Tuning a minibinder against 3-dehydroquinate dehydratase

The starting design was a 72-residue minibinder that laid one of its strands alongside a strand of its target, 3-dehydroquinate dehydratase from Buchnera aphidicola subsp. Acyrthosiphon pisum. All structures and binding outcomes described here were predicted by computer, and none was measured.

Target sequence: MKNNINILLINGPNLNLLGTRETEIYGDITLPDLLKNLEKRAKKLNMSLKHIQSNAEHVLIDKIHSSRKNINYIIINPAAFTHTSIAIRDALIAVEIPFIEIHISNIYSREDFRSHSWLSDISQGVICGLGLDGYHWALETISNRLIHLK

Starting binder sequence: EYRARVEYDPRSDRYAIFIFAPDGRELAKLIFNAEFLPKGDLSHSWEQDGNRLRLTIIPTADGITATVRRLN

Computed backbone of the complex, before any changes:
Amino acid sequence: MKNNINILLINGPNLNLLGTRETEIYGDITLPDLLKNLEKRAKKLNMSLKHIQSNAEHVLIDKIHSSRKNINYIIINPAAFTHTSIAIRDALIAVEIPFIEIHISNIYSREDFRSHSWLSDISQGVICGLGLDGYHWALETISNRLIHLK
Amino acid sequence: EYRARVEYDPRSDRYAIFIFAPDGRELAKLIFNAEFLPKGDLSHSWEQDGNRLRLTIIPTADGITATVRRLN
């Protein structure tokens, strides 16, 4: 049996409203439904998926800190914190857990203020514009890379 | 026709995969550190504006290639 790989999925502000607002842009699948599907996929890939969503920056920072010895990889959709949070950037640097940054929409083809990320240069990768399937891509990429390494 | 393009930036040692609509609009962008590239083929399908698309990333000796196709 392969060693278990523990993934933490972080969702930032307003993502608790996924599937209930702006459905033409973000679809009608709710965050709980998405998480249920991702947990099933992770299990099939022999990985454990933990998750947190918060609108509060400090809650996300504290979660990143507490993940230091348990979590092998982070998947983060930082939402608006992408553009504003040096604090989350510094937390990710401090714990030295590799991560993939995801965005449902393509932030690089939108407004100027949405084109900058405090996280992208320190990430292992960025996935933008694949809708909710970006979450699945991140999970598959980690599985493909880390399982082959082991 | 949907199209994928792969670029390599030697300054950051990163690969970028761009996905374009038939009208040339950039739909999606994936960026990976070279050290994190997949070791085997990686494919995933998704829905985009009523179309079902499949992106396939294939490792090569020097990096990756990528294709996108409409599945019907």

In the binder's third strand, K29, I31 and N33 made backbone hydrogen bonds with target C128, V126 and Q124, respectively. The following loop set binder F36 in a largely hydrophobic patch and ran past target N144 and R145. The binder's fourth and fifth strands covered the target helix bearing D133, W137 and E140. This design served as the first running best.

Round 1. The swap F32L, in the binder's third strand, made the design less likely to bind, by the model. Phenylalanine had rested against target T141, whereas leucine only grazed target Q124 and G125. Binder F36 also lost its contacts with target Y73 and I100, which suggests that the ring at 32 helped seat the neighbouring loop. F32 was kept.

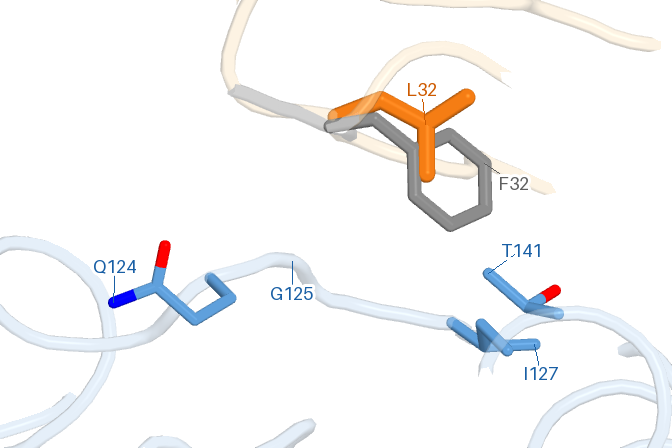
Binder swap F32L, with the old side chain in gray, the new one in orange, and target Q124, G125, I127 and T141 in blue. Throughout, dashed lines are the polar contacts of just the one model drawn; the text counts only contacts that most of the models share.

Round 2. H44V and I57L, in the binder's fourth and fifth strands, left the ranking about where it was. Valine kept the histidine's contact with target W137 but gave up its hydrogen bond to D133 and its packing against D133 and H136. Leucine at 57 met target W137 as isoleucine had. The histidine's polar contact thus appeared dispensable, at least in this pairing. Neither swap was adopted.

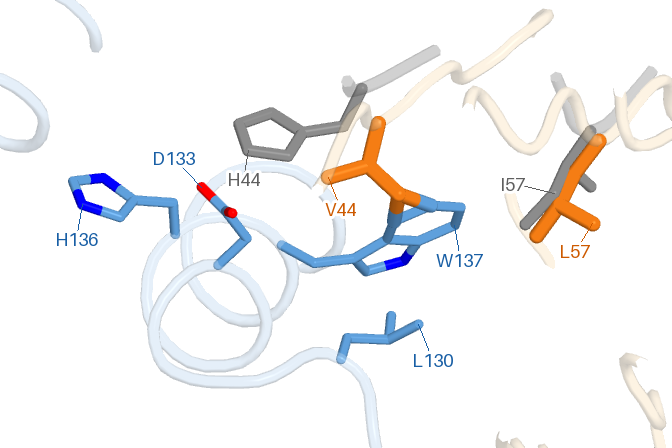
Binder swaps H44V and I57L beside target L130, D133, H136 and W137.

Round 3. With I31W in the binder's third strand and L37E in its loop, the modelled interaction became much weaker. Tryptophan preserved the backbone pairing with target V126 and reached S120 and G125, but no longer lay against Y108. Binder L37 had brushed target R145, and the glutamate found no lasting partner despite its complementary charge. Binder F32 and N33 lost packing too, so the bulky indole may have disturbed the strand, though the two swaps were not tested separately. Both were dropped.

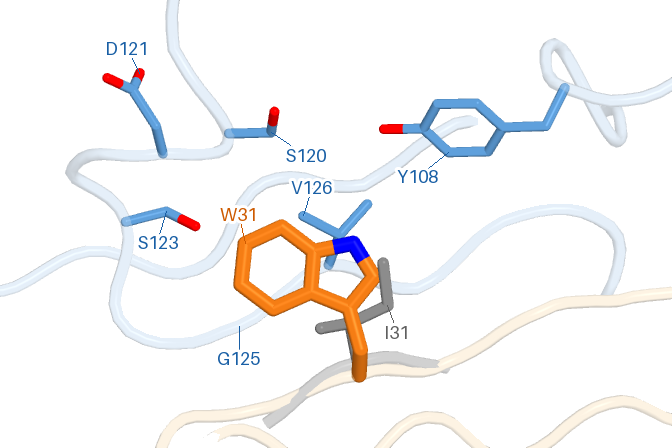
Binder swap I31W among target Y108, S120, G125 and V126.

Round 4. A design carrying N33R in the third strand and H44G in the fourth ranked higher. Arginine retained the backbone pairing with target Q124 and lost the side-chain hydrogen bond to it, while its greater reach let it bond to the target backbone at D121 as well as S123. Binder R14 also gained a bond to the backbone of target D121. Glycine at 44 shed the histidine's contacts, leaving only a faint touch on target W137. The gain could not be assigned to either swap alone, and both entered the running best.

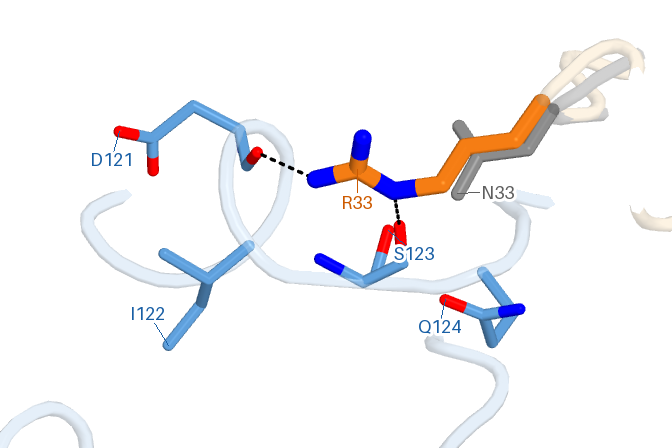
Binder swap N33R next to target D121, I122, S123 and Q124.

Round 5. G44E weakened the modelled interaction. Where glycine had offered almost nothing, glutamate formed a salt bridge with target R41 and lay against target W137 and E140. This put two carboxylates close together, and repulsion from E140 may have outweighed the new contacts. The running best kept its glycine.

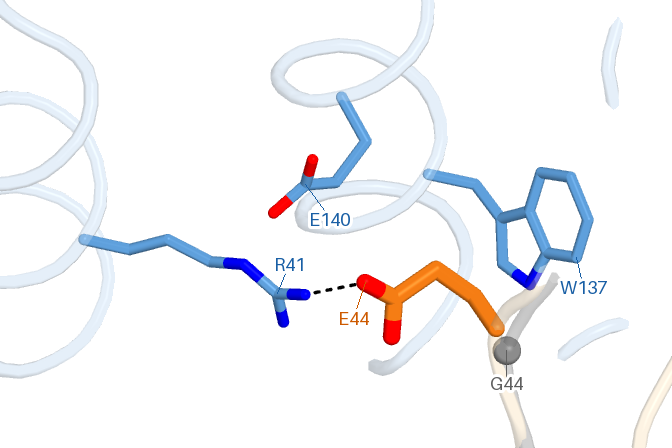
Binder swap G44E with target R41, W137 and E140.

Round 6. After R33L, the binder was slightly more likely to bind, by the model. Leucine could not make the arginine's hydrogen bonds to the backbone of target D121 and S123, but it preserved both the strand pairing and the packing with Q124. Those side-chain bonds were apparently unnecessary, perhaps because fixing a flexible, charged side chain in place has its own cost. L33 was carried forward.

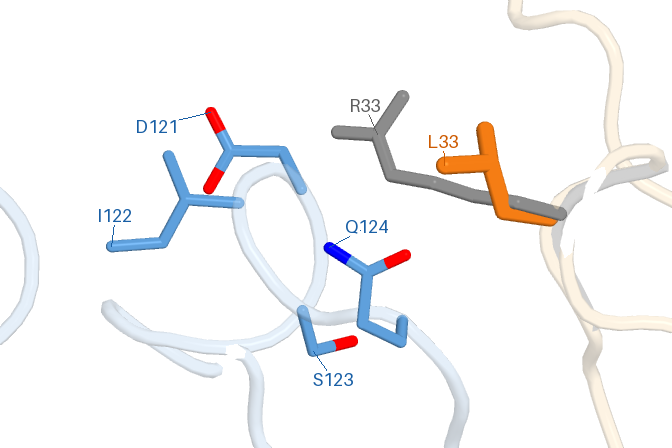
Binder swap R33L alongside target D121, I122, S123 and Q124.

Round 7. The binder loop swap G40S ranked slightly lower. Serine kept the glycine's backbone hydrogen bond to target N144 and added side-chain bonds to N144 and H148. However, binder D41 lost the backbone bond to target N144 that it made in the running best. Glycine permits backbone angles that other residues find difficult, so even a small side chain may have strained the loop. G40 stayed.

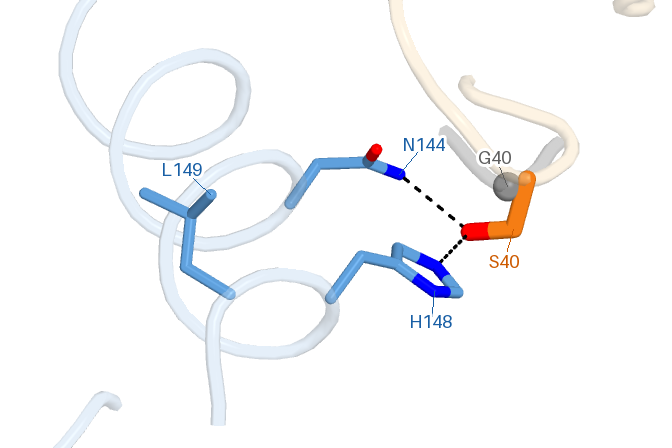
Binder swap G40S near target N144, H148 and L149.

Round 8. G44R made the design less likely to bind, by the model. Unlike glycine, arginine formed salt bridges with target D133 and E140 and stretched across H136 and W137. Meanwhile, binder R52 lost its own salt bridge to target D133, and binder P38 replaced L42 against target T141. The arginine may have partly displaced existing interactions, but the contacts did not clearly explain the decline. The running best was unchanged.

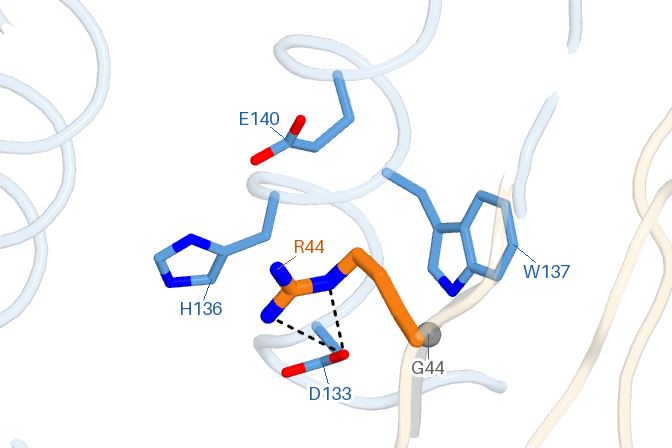
Binder swap G44R facing target D133, H136, W137 and E140.

Round 9. L30N, in the binder's third strand, sent the design far lower in the ranking. Leucine had nestled against target I127 and L130, and with asparagine the model could no longer place the binder reliably. A polar amide probably suited this hydrophobic surface poorly, since it would surrender water without finding good hydrogen-bond partners. L30 was retained.

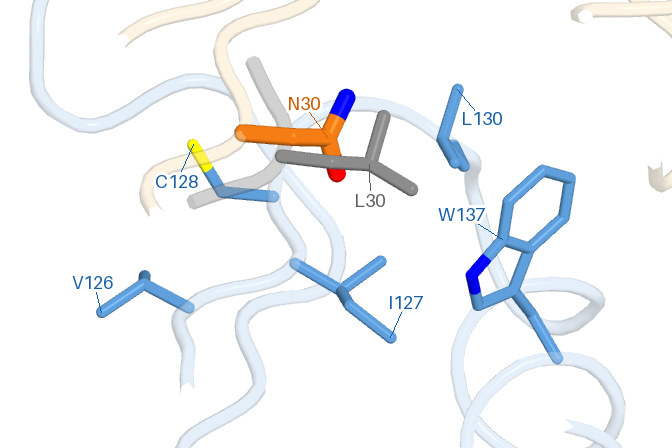
Binder swap L30N with target V126, I127, C128, L130 and W137.

Round 10. Two binder loop swaps, E26N and F36Y, made little difference to the modelled interaction. Asparagine reproduced the glutamate's hydrogen bonds to target N106, so a charge seemed unnecessary there. Tyrosine stayed against target Y73 and Q124 and picked up P98, while leaving I100, T141 and R145. The patch appeared to accept either aromatic ring, but neither swap was taken forward.

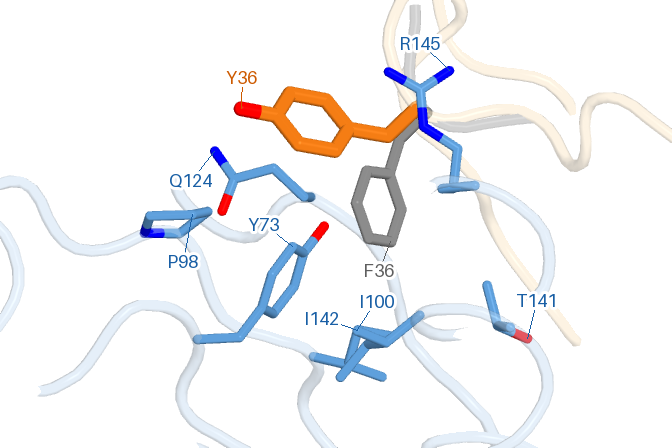
Binder swap F36Y among target Y73, P98, I100, Q124, T141 and R145.

Round 11. The modelled interaction grew weaker with W46R, in the binder's fourth strand. Tryptophan had covered target L130 and D133. Arginine still touched L130 and donated hydrogen bonds to the target backbone at G129 and L130, but it left D133, and binder R52 lost its salt bridge to that residue as well. A broad aromatic face seemed more useful here than the added polar bonds, and W46 remained.

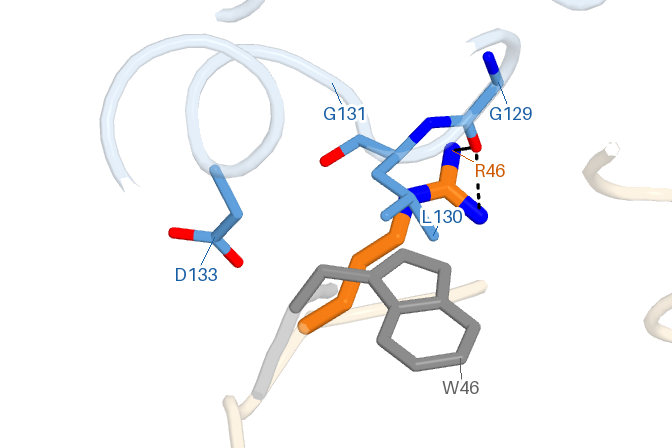
Binder swap W46R beside target G129, L130, G131 and D133.

Round 12. Combining E35D in the binder's loop with G44R made the design more likely to bind, by the model. Aspartate made the same backbone hydrogen bond to target R145 as glutamate. Arginine again bridged target D133 and E140, which glycine could not do, and binder L30 gained contact with target W137. Because G44R alone had ranked lower in round 8, the improvement pointed to E35D, by itself or in combination, although its contacts offered no explanation. Both swaps joined the running best.

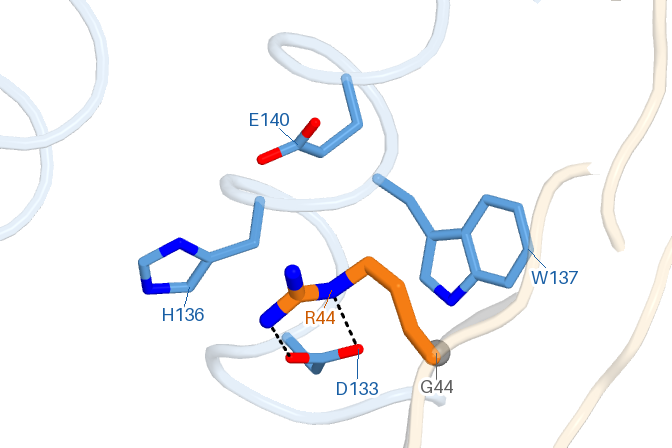
Binder swap G44R across from target D133, H136, W137 and E140.

Round 13. The reversal R44G ranked about level with the running best. The salt bridges to target D133 and E140 vanished, and glycine scarcely reached W137, while binder L42 regained target T141. This variant differed from the round 6 design only by E35D, which strengthened the case that the aspartate lay behind the gain in round 12. With no advantage to reverting, R44 stayed.

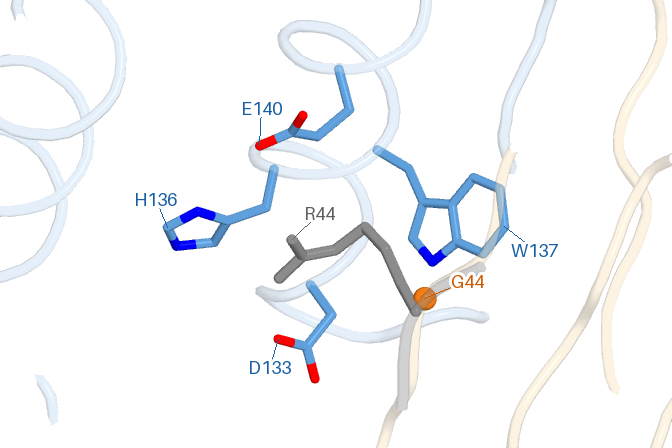
Binder swap R44G with target D133, H136, W137 and E140.

Round 14. Together, G40L and R44T weakened the modelled interaction. Leucine lost the glycine's backbone hydrogen bond to target N144, and nearby binder L37 lost a backbone bond to target R145. Threonine kept only target W137 among the arginine's partners. Since removing the arginine had just proved harmless, distortion of the loop was the likelier cause, though threonine could have contributed. Both swaps were discarded.

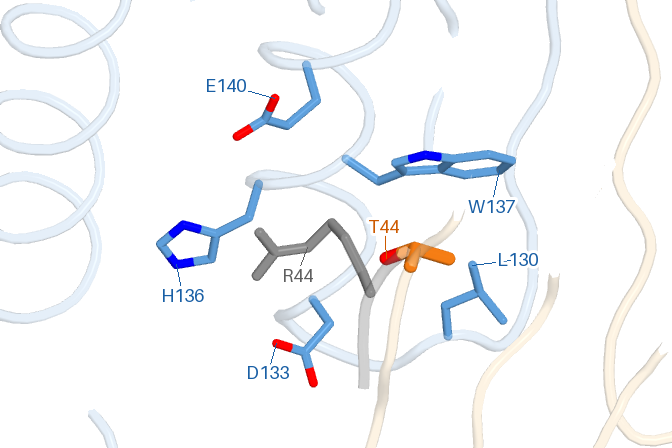
Binder swap R44T near target L130, D133, H136, W137 and E140.

Round 15. With L27W and I31F in its third strand, the binder was about as likely to bind as before, by the model. Tryptophan at 27, like leucine, only skimmed the target around N106 and G129. Phenylalanine at 31 held the isoleucine's contacts with target V126 and added Y108 and S120. Binder A28, L30 and P38 each lost some packing, which may have offset the additions. The running best stood.

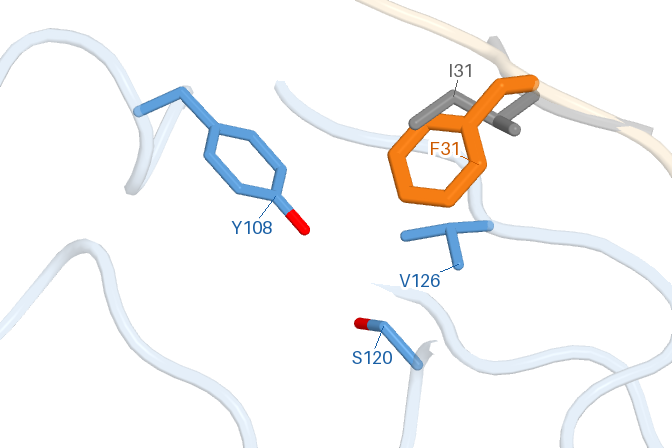
Binder swap I31F against target Y108, S120 and V126.

Round 16. A28L in the binder's third strand and L37D in its loop ranked far lower. Alanine had fitted against target G129 and L130, and the backbone of binder L37 had bonded to target R145. The variant yielded no dependable binding arrangement, so its contacts could not be read. Leucine may have been too large for the space at 28, or aspartate may have unsettled the loop. Neither was kept.

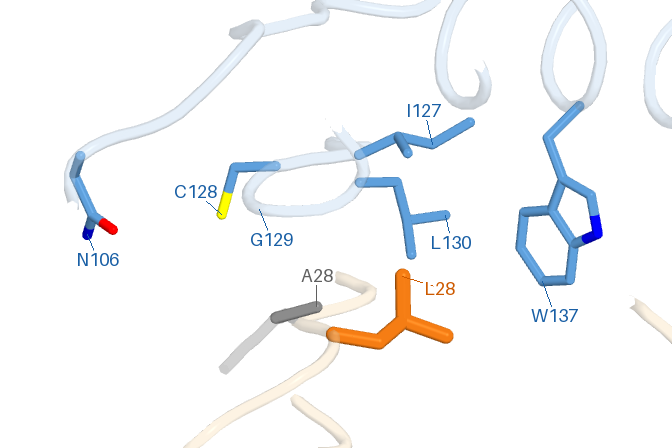
Binder swap A28L with target N106, I127, C128, G129 and L130.

Round 17. The binder loop swaps P38Q and G40S left the modelled interaction much weaker. Proline had leaned on target T141, whereas glutamine made no persistent contact. Serine touched target H148 but lacked the glycine's backbone bond to N144, and binder D35 and L37 both lost their backbone bonds to target R145. G40S alone had cost little in an earlier background, so losing the rigid proline probably added to the disruption. Both swaps were rejected.

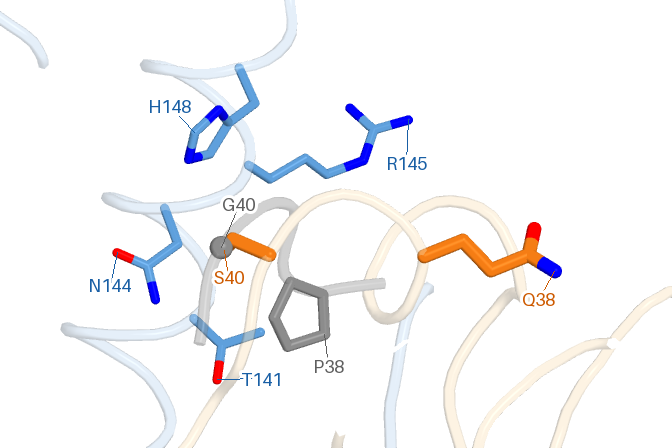
Binder swaps P38Q and G40S beside target T141, N144, R145 and H148.

Round 18. I31Y and L42N, in the binder's third and fourth strands, ranked slightly lower. Tyrosine maintained the isoleucine's contacts with target V126 and added hydrogen bonds to Y108 and S120. Asparagine abandoned the leucine's packing on target W137 and E140, and the binder shifted on the target. Lost hydrophobic cover at 42 may have outweighed the new bonds, but the effects could not be separated. The running best did not change.

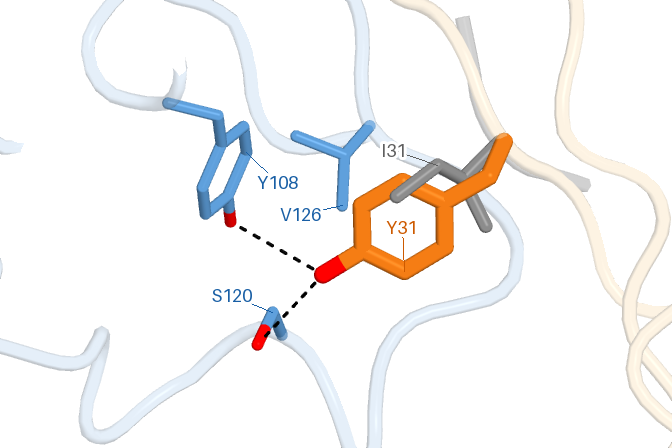
Binder swap I31Y next to target Y108, S120 and V126.

The best design overall was the one from round 12, which differed from the start by N33L, E35D and H44R. It ranked far higher than the starting design, and its interface was predicted with confidence.

Final binder sequence: EYRARVEYDPRSDRYAIFIFAPDGRELAKLIFLADFLPKGDLSRSWEQDGNRLRLTIIPTADGITATVRRLN

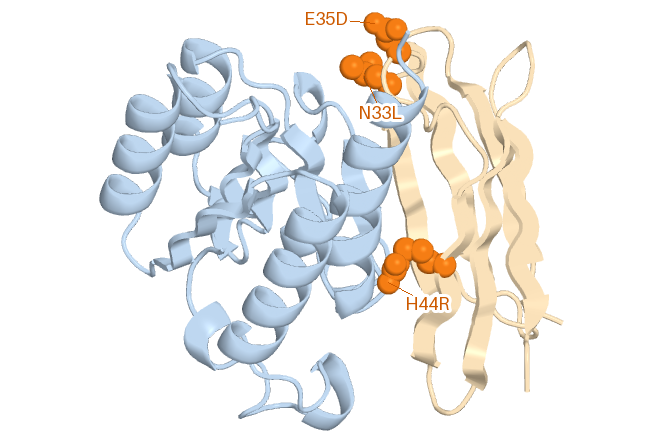
The whole final complex, with the target in pale blue, the binder in pale orange, and the side chains changed by N33L, E35D and H44R as orange spheres.

Against this target, the predictions favored a binder strand paired through positions 29, 31 and 33 with target C128, V126 and Q124. Along it, they preferred hydrophobic leucine at 30 and phenylalanine at 32, with a slight preference for leucine over arginine at 33. Position 31 accepted isoleucine or phenylalanine. Asparagine at 30 was strongly disfavored, as were the pairs that combined leucine at 28 or tryptophan at 31 with an acid at 37, making A28 and L37 the safer choices.

In the binder's loop, the predictions favored aspartate at 35, an aromatic ring at 36, and the retention of P38 and G40, which probably shaped the backbone for its bonds to target N144 and R145. Over target L130 and the W137 helix, the best design kept hydrophobic cover from binder L42, W46, L55 and I57, and arginine was a poor substitute at 46. Binder position 44 took glycine or arginine about equally once D35 was present, while glutamate there had ranked lower than glycine. Overall, the predictions favored preserving strand pairing, hydrophobic fit and loop shape over adding side-chain hydrogen bonds or salt bridges.